Side-chain substitutions in a minibinder against a bacterial C_GCAxxG_C_C family protein

The starting design is a 77-residue minibinder that lays two helices across a patch of helices and loops on its target, a bacterial C_GCAxxG_C_C family protein. All structures and binding changes described here are computed predictions, not observations.

Target sequence: MKKSSAADEAARVFDEGYNCAQAVFSVFAPRYGLDGETAAKAACAFGGGMGRGGDACGAVTGALMAIGLARGGGRTSDGDAKNAAYGAAREFMRRFRERNGAVACRELLGCEIGTPEGHERAKRAGLFDDLCPKLVRSAVEMLEEMLSE

Starting design: GEDEEEQEREYAEELEVLINRLRLIMRHYRRFREIEAQVEGGDEEGQRELEQQRDSIIESFRILIRQFRALIEKMAQ

Predicted structure:
């Protein structure tokens, strides 16, 4: 019997129809007291490079949300926690870029996905079936590494 | 016909996507080679990171090749 990893679970969440941000964030959010449904709602708009704008990949933004829960401050008086979260976010993005080549959806997918036509082109090329699950796994693996440090 | 012209446009658009992905993978590979030249043989953490980058680049090529083959198969139908 094969043991499931958090990366495998996030990829399954993505394959079920959730976007990359929802997949990454919802796997980590329960560890910090946020239920999966609420996590998925919070992450929803970050899919497609932030609402299909082609900017930061949903796997990246979902991971930054998880970093925020793990390290961030919830009040204006939490300046040290906020700075720690910024540092972790910058390091996550650096590692993600090195492992995957870019952080922007449009670069990773090879097309602008801010239009229905561009989104459909990426879908027809099979990128959501093959590439996006890889990016989701990579983000989760990096989160596991960084948050255990 | 009209359907054939639409299909040809869709195939051309898919090919453009794959070409853009190839450009990214090649840029990633060039960056990897620059870093590889800087990492010393005794740096176990650096060598592990290089291995992870190498594996990711190889997987990106495998995905690209699979998608290119799928496009060719669609065009042959």
């Amino acid at each position: 019997m094969k043991k499931s990893s958090a990366a495998d679970e996030a990829a399954r969440v993505f394959d079920e129809g959730y976007n990359c941000a929802q997949a990454v964030f919802s796997v980590f959010a329960p560890r910090y007291g946020l239920d999966g449904e609420t996590a998925a709602k919070a992450a929803c708009a970050f899919g497609g490079g932030m609402g299909r704008g082609g900017d930061a990949c949903g796997a990246v933004t979902g991971a930054l949300m998880a970093i925020g829960l793990a390290r961030g401050g919830g009040r204006t008086s939490d300046g040290d926690a906020k700075n720690a979260a910024y540092g972790a976010a910058r390091e996550f993005m650096r590692r993600f870029r090195e492992r995957n080549g870019a952080v922007a959806c449009r670069e990773l997918l090879g097309c602008e996905i801010g239009t229905p036509e561009g989104h459909e082109r990426a879908k027809r090329a099979g990128l959501f079936d093959d590439l996006c699950p890889k990016l989701v796994r990579s983000a989760v693996e990096m989160l596991e590494e960084m948050l255990s440090e | 016909g009209e359907d054939e012209e639409e299909q040809e446009r869709e195939y051309a658009e898919e090919l453009e996507v794959l070409i853009n992905r190839l450009r990214l993978i090649m840029r990633h590979y060039r960056r990897f080679r620059e870093i590889e030249a800087q990492v010393e043989g005794g740096d176990e953490e650096g060598q592990r990171e290089l291995e992870q980058q190498r594996d990711s680049i190889i997987e990106s090529f495998r995905i690209l090749i699979r998608q290119f083959r799928a496009l060719i198969e669609k065009m042959a139908q």

Below, residues numbered 94 or higher are the target's, and the rest are the binder's. On the first helix, glutamates face target Arg121 and Arg124, Arg21 lies among target leucines, and His28 meets the loop at Gly101. The second helix runs past target Glu98, Arg99, Lys134 and Asp130.

The first candidate combines E10L, H28M, S60D and K74A. Glu10 rests on Arg124, His28 hydrogen-bonds to the Glu98 backbone and lies along Arg99 to Gly101, and Ser60 and Lys74 graze Lys134 and Arg124, respectively. The set pushes predicted binding upward and is carried forward. Leu10 stays on Arg124, Met28 covers Asn100 and Gly101, and Ala74 makes no lasting contact. New salt bridges join Asp60 to Lys134, Glu13 to Arg121 and Arg31 to Glu98. These may help, though no single substitution can be credited.

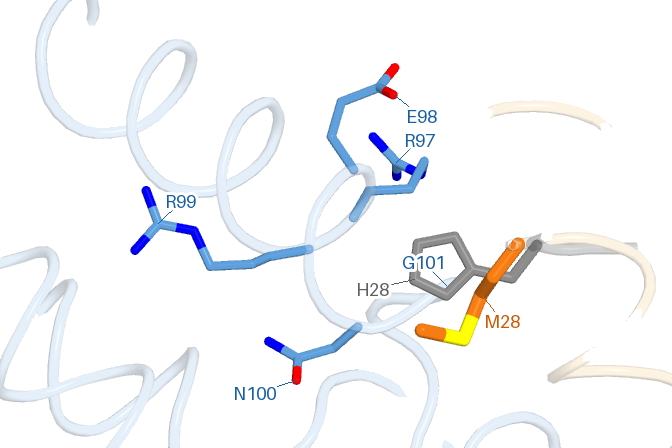
H28M beside target Arg97 to Gly101, with the old side chain gray, the new one orange and target residues blue. Here and below, any dashes link polar atoms that lie close in one sampled model; the discussion ignores those that don't recur across predictions.

Next come L10M, R21M, I35T and Q67Y. Leu10 touches Arg124, Ile35 brushes Glu98, and Gln67 now bonds to the Ala125 backbone. Arg21 bonds to the Leu108 backbone while lying against Leu109, Leu127 and Leu131. With these substitutions, predicted binding comes out far weaker than for the best design so far. No reliable bound arrangement emerges, but Arg21 has the most contacts to lose.

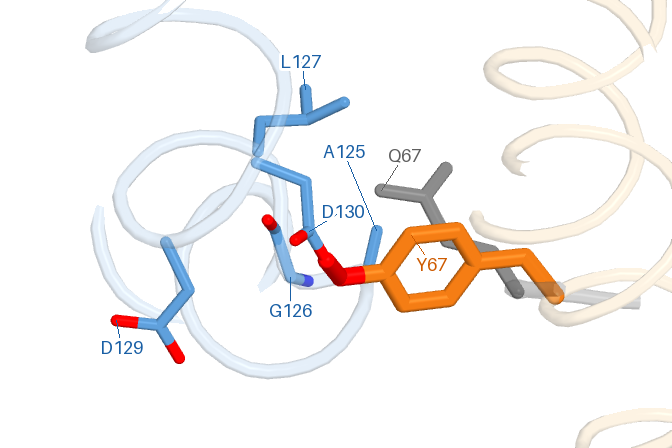
Q67Y near target Ala125, Gly126 and Asp130.

Another candidate pairs R21M with R31K, changing the arginine among the leucines and the one bridged to Glu98. Against the best design so far, it is expected to lose heavily on binding. Its placement is again uncertain. Methionine is greasy but cannot donate arginine's hydrogen bond, a plausible cause, although R21M is not tested alone.

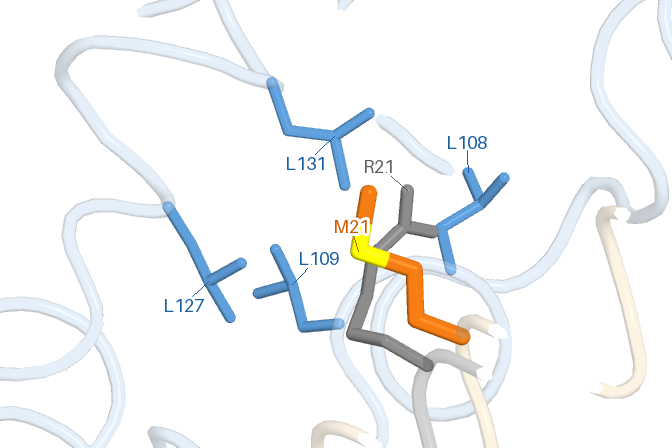
R21M among target Leu108, Leu109, Leu127 and Leu131.

R66L and Q67K replace an arginine paired with Asp130 and the glutamine bonded to Ala125. Together they push modelled binding downward. Leu66 finds no steady partner, while Lys67 keeps the backbone bond and takes over the salt bridge. That apparently falls short, perhaps because Glu14 also loses packing against Arg124, and Arg21 against Leu109.

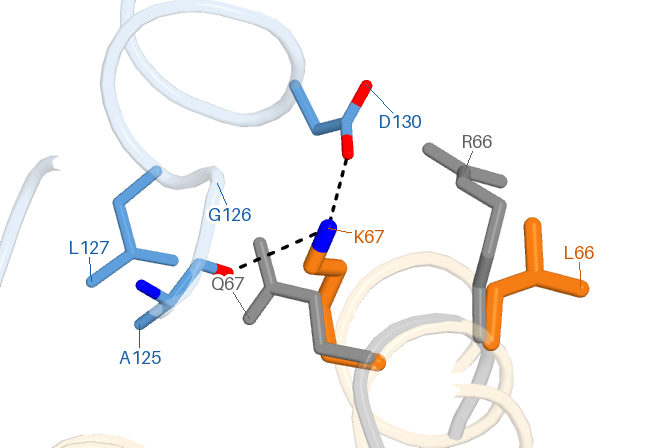
R66L and Q67K near target Ala125 and Asp130.

M28N, E40D, Q53M and A70N arrive together. Met28 covers Asn100 and Gly101, Gln53 hydrogen-bonds to Glu98, and Glu40 and Ala70 have no regular target partner. With this set, computed binding comes out much weaker. No dependable complex is available to explain why, though the shorter, polar Asn28 may cover the loop poorly.

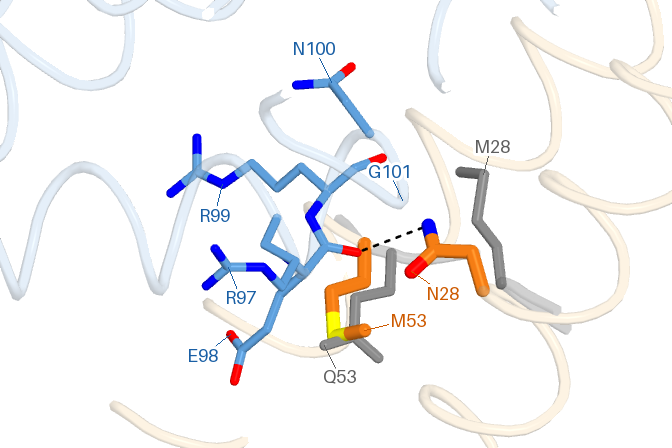
M28N and Q53M beside target Arg97 to Gly101.

S56Q alters a serine that hydrogen-bonds to both the Arg99 backbone and Lys134. Against the best design so far, it is predicted to lose by a wide margin. The binder can no longer be placed with confidence, which suggests that glutamine is too long for a space where a small hydroxyl reaches both partners.

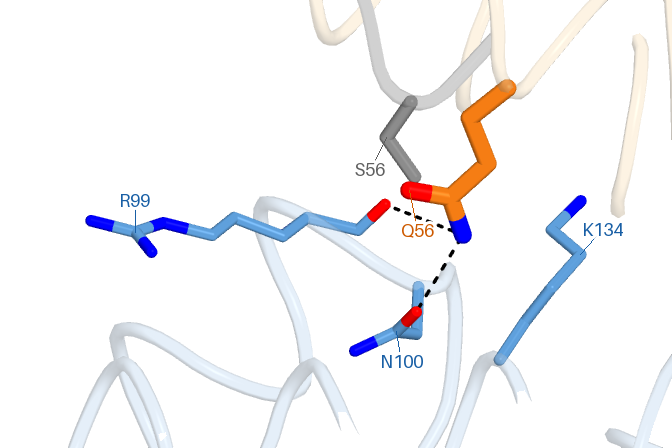
S56Q near target Arg99, Asn100 and Lys134.

N20K replaces an asparagine bonded to the backbone of Gly110. Basically, it moves predicted binding nowhere, and it is not kept. Lys20 still touches Gly110 without the hydrogen bond, so that bond seems to contribute little.

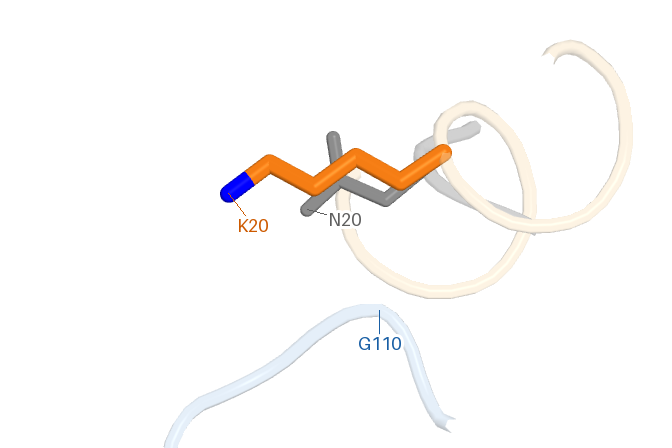
N20K beside target Gly110.

I35R and E49K change an isoleucine that skims Glu98 and a glutamate currently paired with Arg99. With both, modelled binding comes out far weaker. No trustworthy arrangement results. Added positive charge near the target's arginines could be responsible, but the two effects cannot be separated.

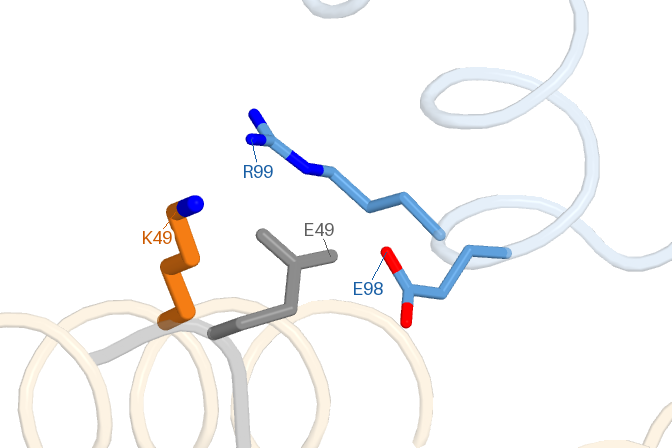
E49K near target Glu98 and Arg99.

E14Y puts a ring where glutamate lies against Arg124 and Ala125. Against the best design so far, it likely ties on predicted binding, and Glu14 stays. Tyrosine touches the same residues, and Gln52 gains a hydrogen bond to Glu145. Position 14 appears not to need a negative charge.

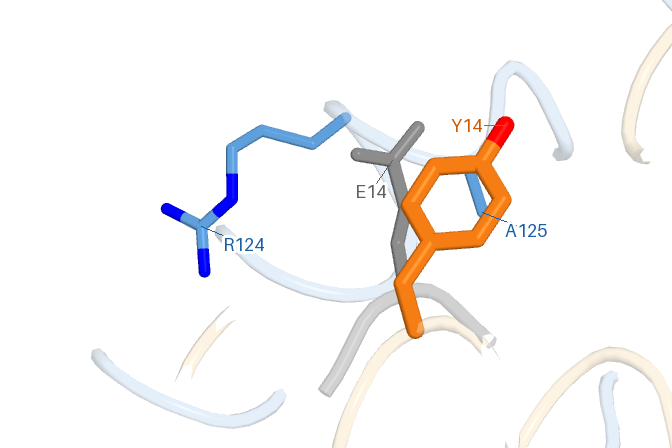
E14Y against target Arg124 and Ala125.

Q53Y and Q67Y replace the glutamines bonded to Glu98 and Ala125. The pair pushes computed binding downward. Tyr53 reaches the Glu98 backbone and leans on Arg99, whereas Tyr67 touches Ala125 without a hydrogen bond. Losing that bond may be the cost.

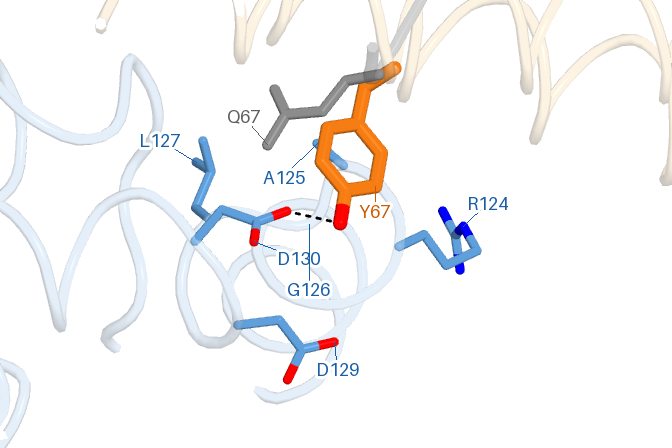
Q67Y near target Arg124, Ala125 and Asp130.

The same glutamines next undergo Q53M and Q67N. With these, predicted binding comes out stronger, and both are kept. Met53 only grazes Glu98, but Asn67 bonds to both the Ala125 backbone and Asp130, and Ile63 gains contact with Lys134. The shorter amide seems to fit well, although its share of the gain is not isolated.

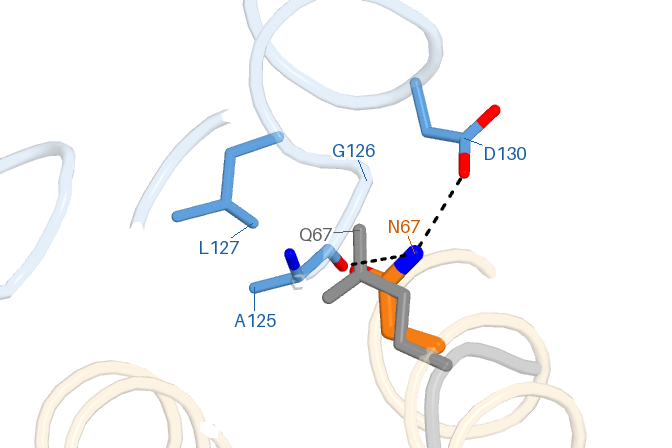
Q67N near target Ala125 and Asp130.

E14V removes a glutamate that, in this updated design, forms a salt bridge with Arg124. Against the best design so far, it likely wins on modelled binding, and it is retained. Val14 nestles against Arg124 and Ala125. A compact nonpolar group probably suits alanine's methyl and arginine's hydrocarbon stem, whereas the bulky tyrosine brought no gain.

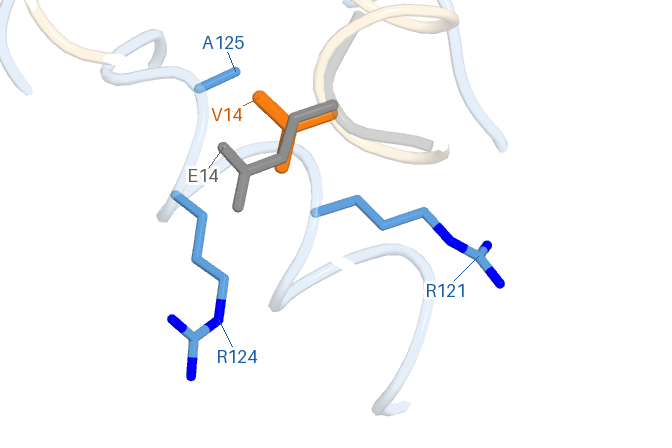
E14V near target Arg121, Arg124 and Ala125.

L10M, V17A, D55N and D60R follow. Leu10 skims Arg124, Val17 sits on Cys111 and Ala125, Asp55 has no steady contact, and Asp60 pairs with Lys134. The set pushes predicted binding sharply downward. Met10 and Ala17 make only glancing contacts, and Asn55 has no partner. Arg60 turns to the Asn100 backbone and Leu131, Glu59 takes over Lys134, and Arg21 trades its Leu108 bond for others. Thinner packing and the charge reversal may both disturb the fit.

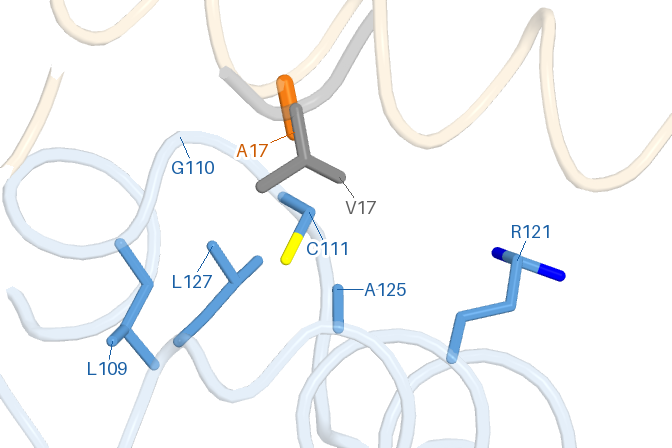
V17A near target Leu109, Cys111, Ala125 and Leu127.

E13K and E49Q replace glutamates paired with Arg121 and, by now, Arg94. With them, computed binding comes out far weaker. The complex is too uncertain to read contacts from, but Lys13 would plausibly be repelled by Arg121.

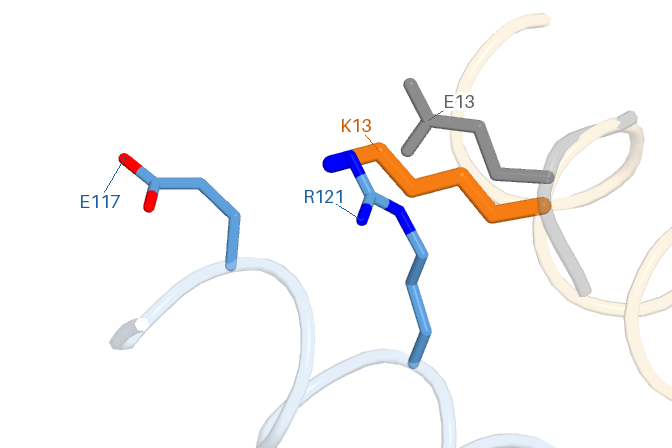
E13K laid onto the earlier design's pose, near target Glu117 and Arg121.

E49R and I72L change the glutamate paired with Arg94 and an isoleucine with no lasting target contact. Against the best design so far, this candidate is expected to win on binding, and both substitutions are carried forward. Arg49 lies against Glu98 and takes over its salt bridge from Arg31, despite the like charge of nearby Arg94. Leu72 stays off the interface. The new pairing may explain the gain, but positive charge alone is no guarantee, given the earlier candidate containing Lys49.

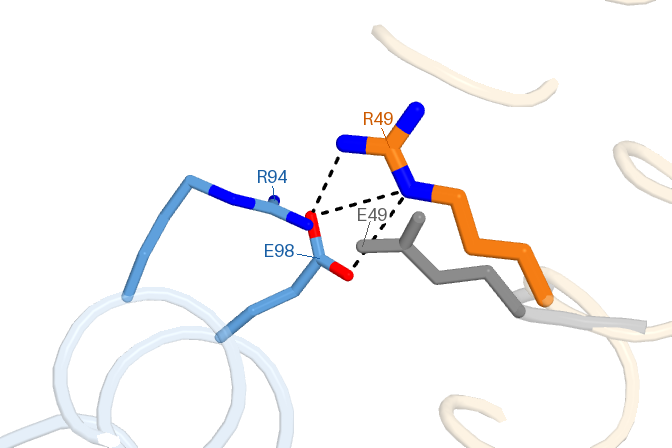
E49R near target Arg94 and Glu98.

Another candidate combines M28H, I35E, R49E and N67Q. Met28 covers the Gly101 loop, Ile35 and Arg49 meet Glu98, and Asn67 links Ala125 and Asp130. The combination pushes modelled binding steeply downward. His28 regains its backbone bond and Glu49 its bridge to Arg94, but Gln67 misses Asp130, Glu35 sits near the like-charged Glu98, and Glu13 loses its salt bridge. Several costs probably add up.

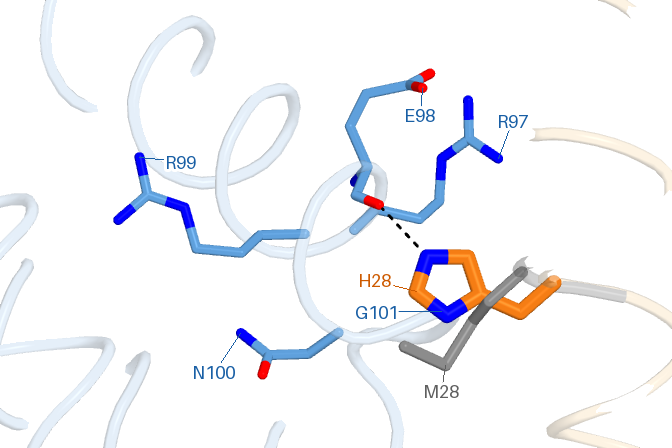
M28H beside target Arg97 to Gly101.

R21K and M28L make conservative changes at the leucine cluster and the Gly101 loop. With them, predicted binding comes out much weaker. Leu28 keeps methionine's partners, and Lys21 keeps the Leu108 bond and Leu131 contact but loses Leu109 and Leu127. Arginine's broad, flat end may supply packing that lysine cannot, although Leu28 could share the blame.

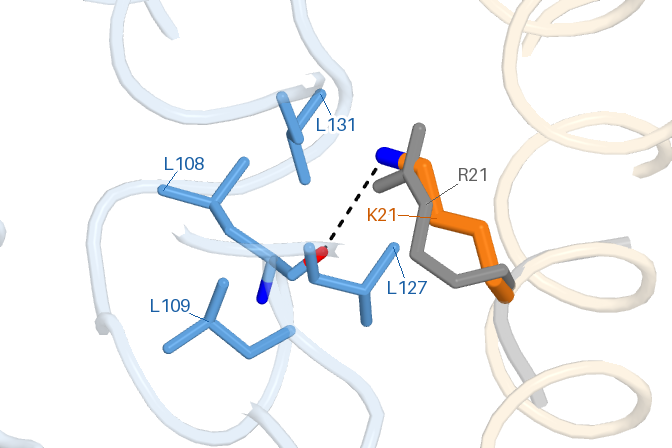
R21K among target Leu108, Leu109, Leu127 and Leu131.

M28N and N67Q alter the methionine on that loop and the asparagine bonded to Ala125 and Asp130. Against the best design so far, the pair is predicted to lose badly on binding. Asn28 bonds to the Glu98 backbone but leaves Asn100. Gln67 bonds to the Ala125 and Gly126 backbones but not to Asp130, and packing by Leu18 and Arg66 falls away. Extra backbone bonds apparently do not repay these losses.

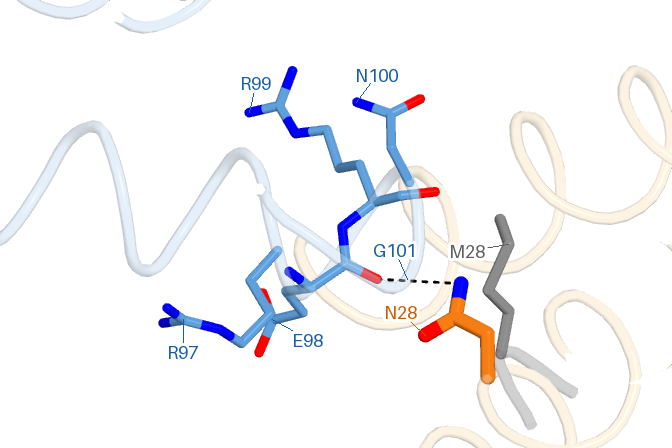
M28N beside target Arg97 to Gly101.

The best design overall carries E10L, E14V, H28M, E49R, Q53M, S60D, Q67N, I72L and K74A, and is predicted to bind far better than the start.

Final design: GEDEEEQERLYAEVLEVLINRLRLIMRMYRRFREIEAQVEGGDEEGQRRLEQMRDSIIEDFRILIRNFRALLEAMAQ

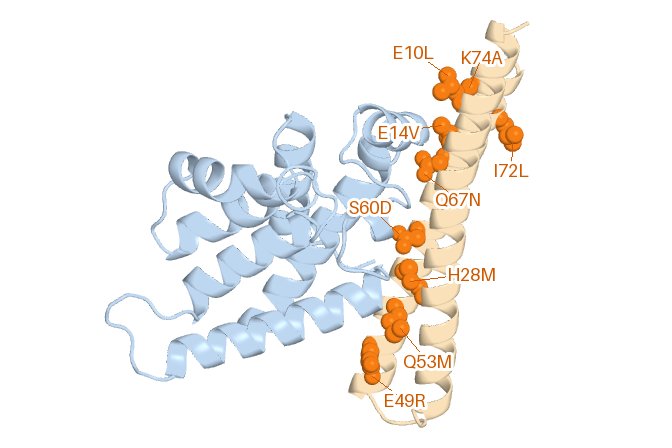
The final complex, with the target pale blue, the binder pale orange and side chains that differ from the start as orange spheres.

On the binder's first helix, the predictions favor arginine at 21 among the target's leucines, glutamate at 13 opposite Arg121, compact valines at 14 and 17, and methionine at 28 over Asn100 and Gly101. On the second, they favor arginine at 49 for Glu98, a small serine at 56, aspartate at 60 for Lys134, and Arg66 with Asn67 around Asp130. They argue against replacing Arg21, lengthening Ser56, putting polar side chains at 28, enlarging residue 67, or placing positive charge at 13 or 60. Of these preferences, only those at 14 and 56 rest on single substitutions, and the others are inferred from combinations.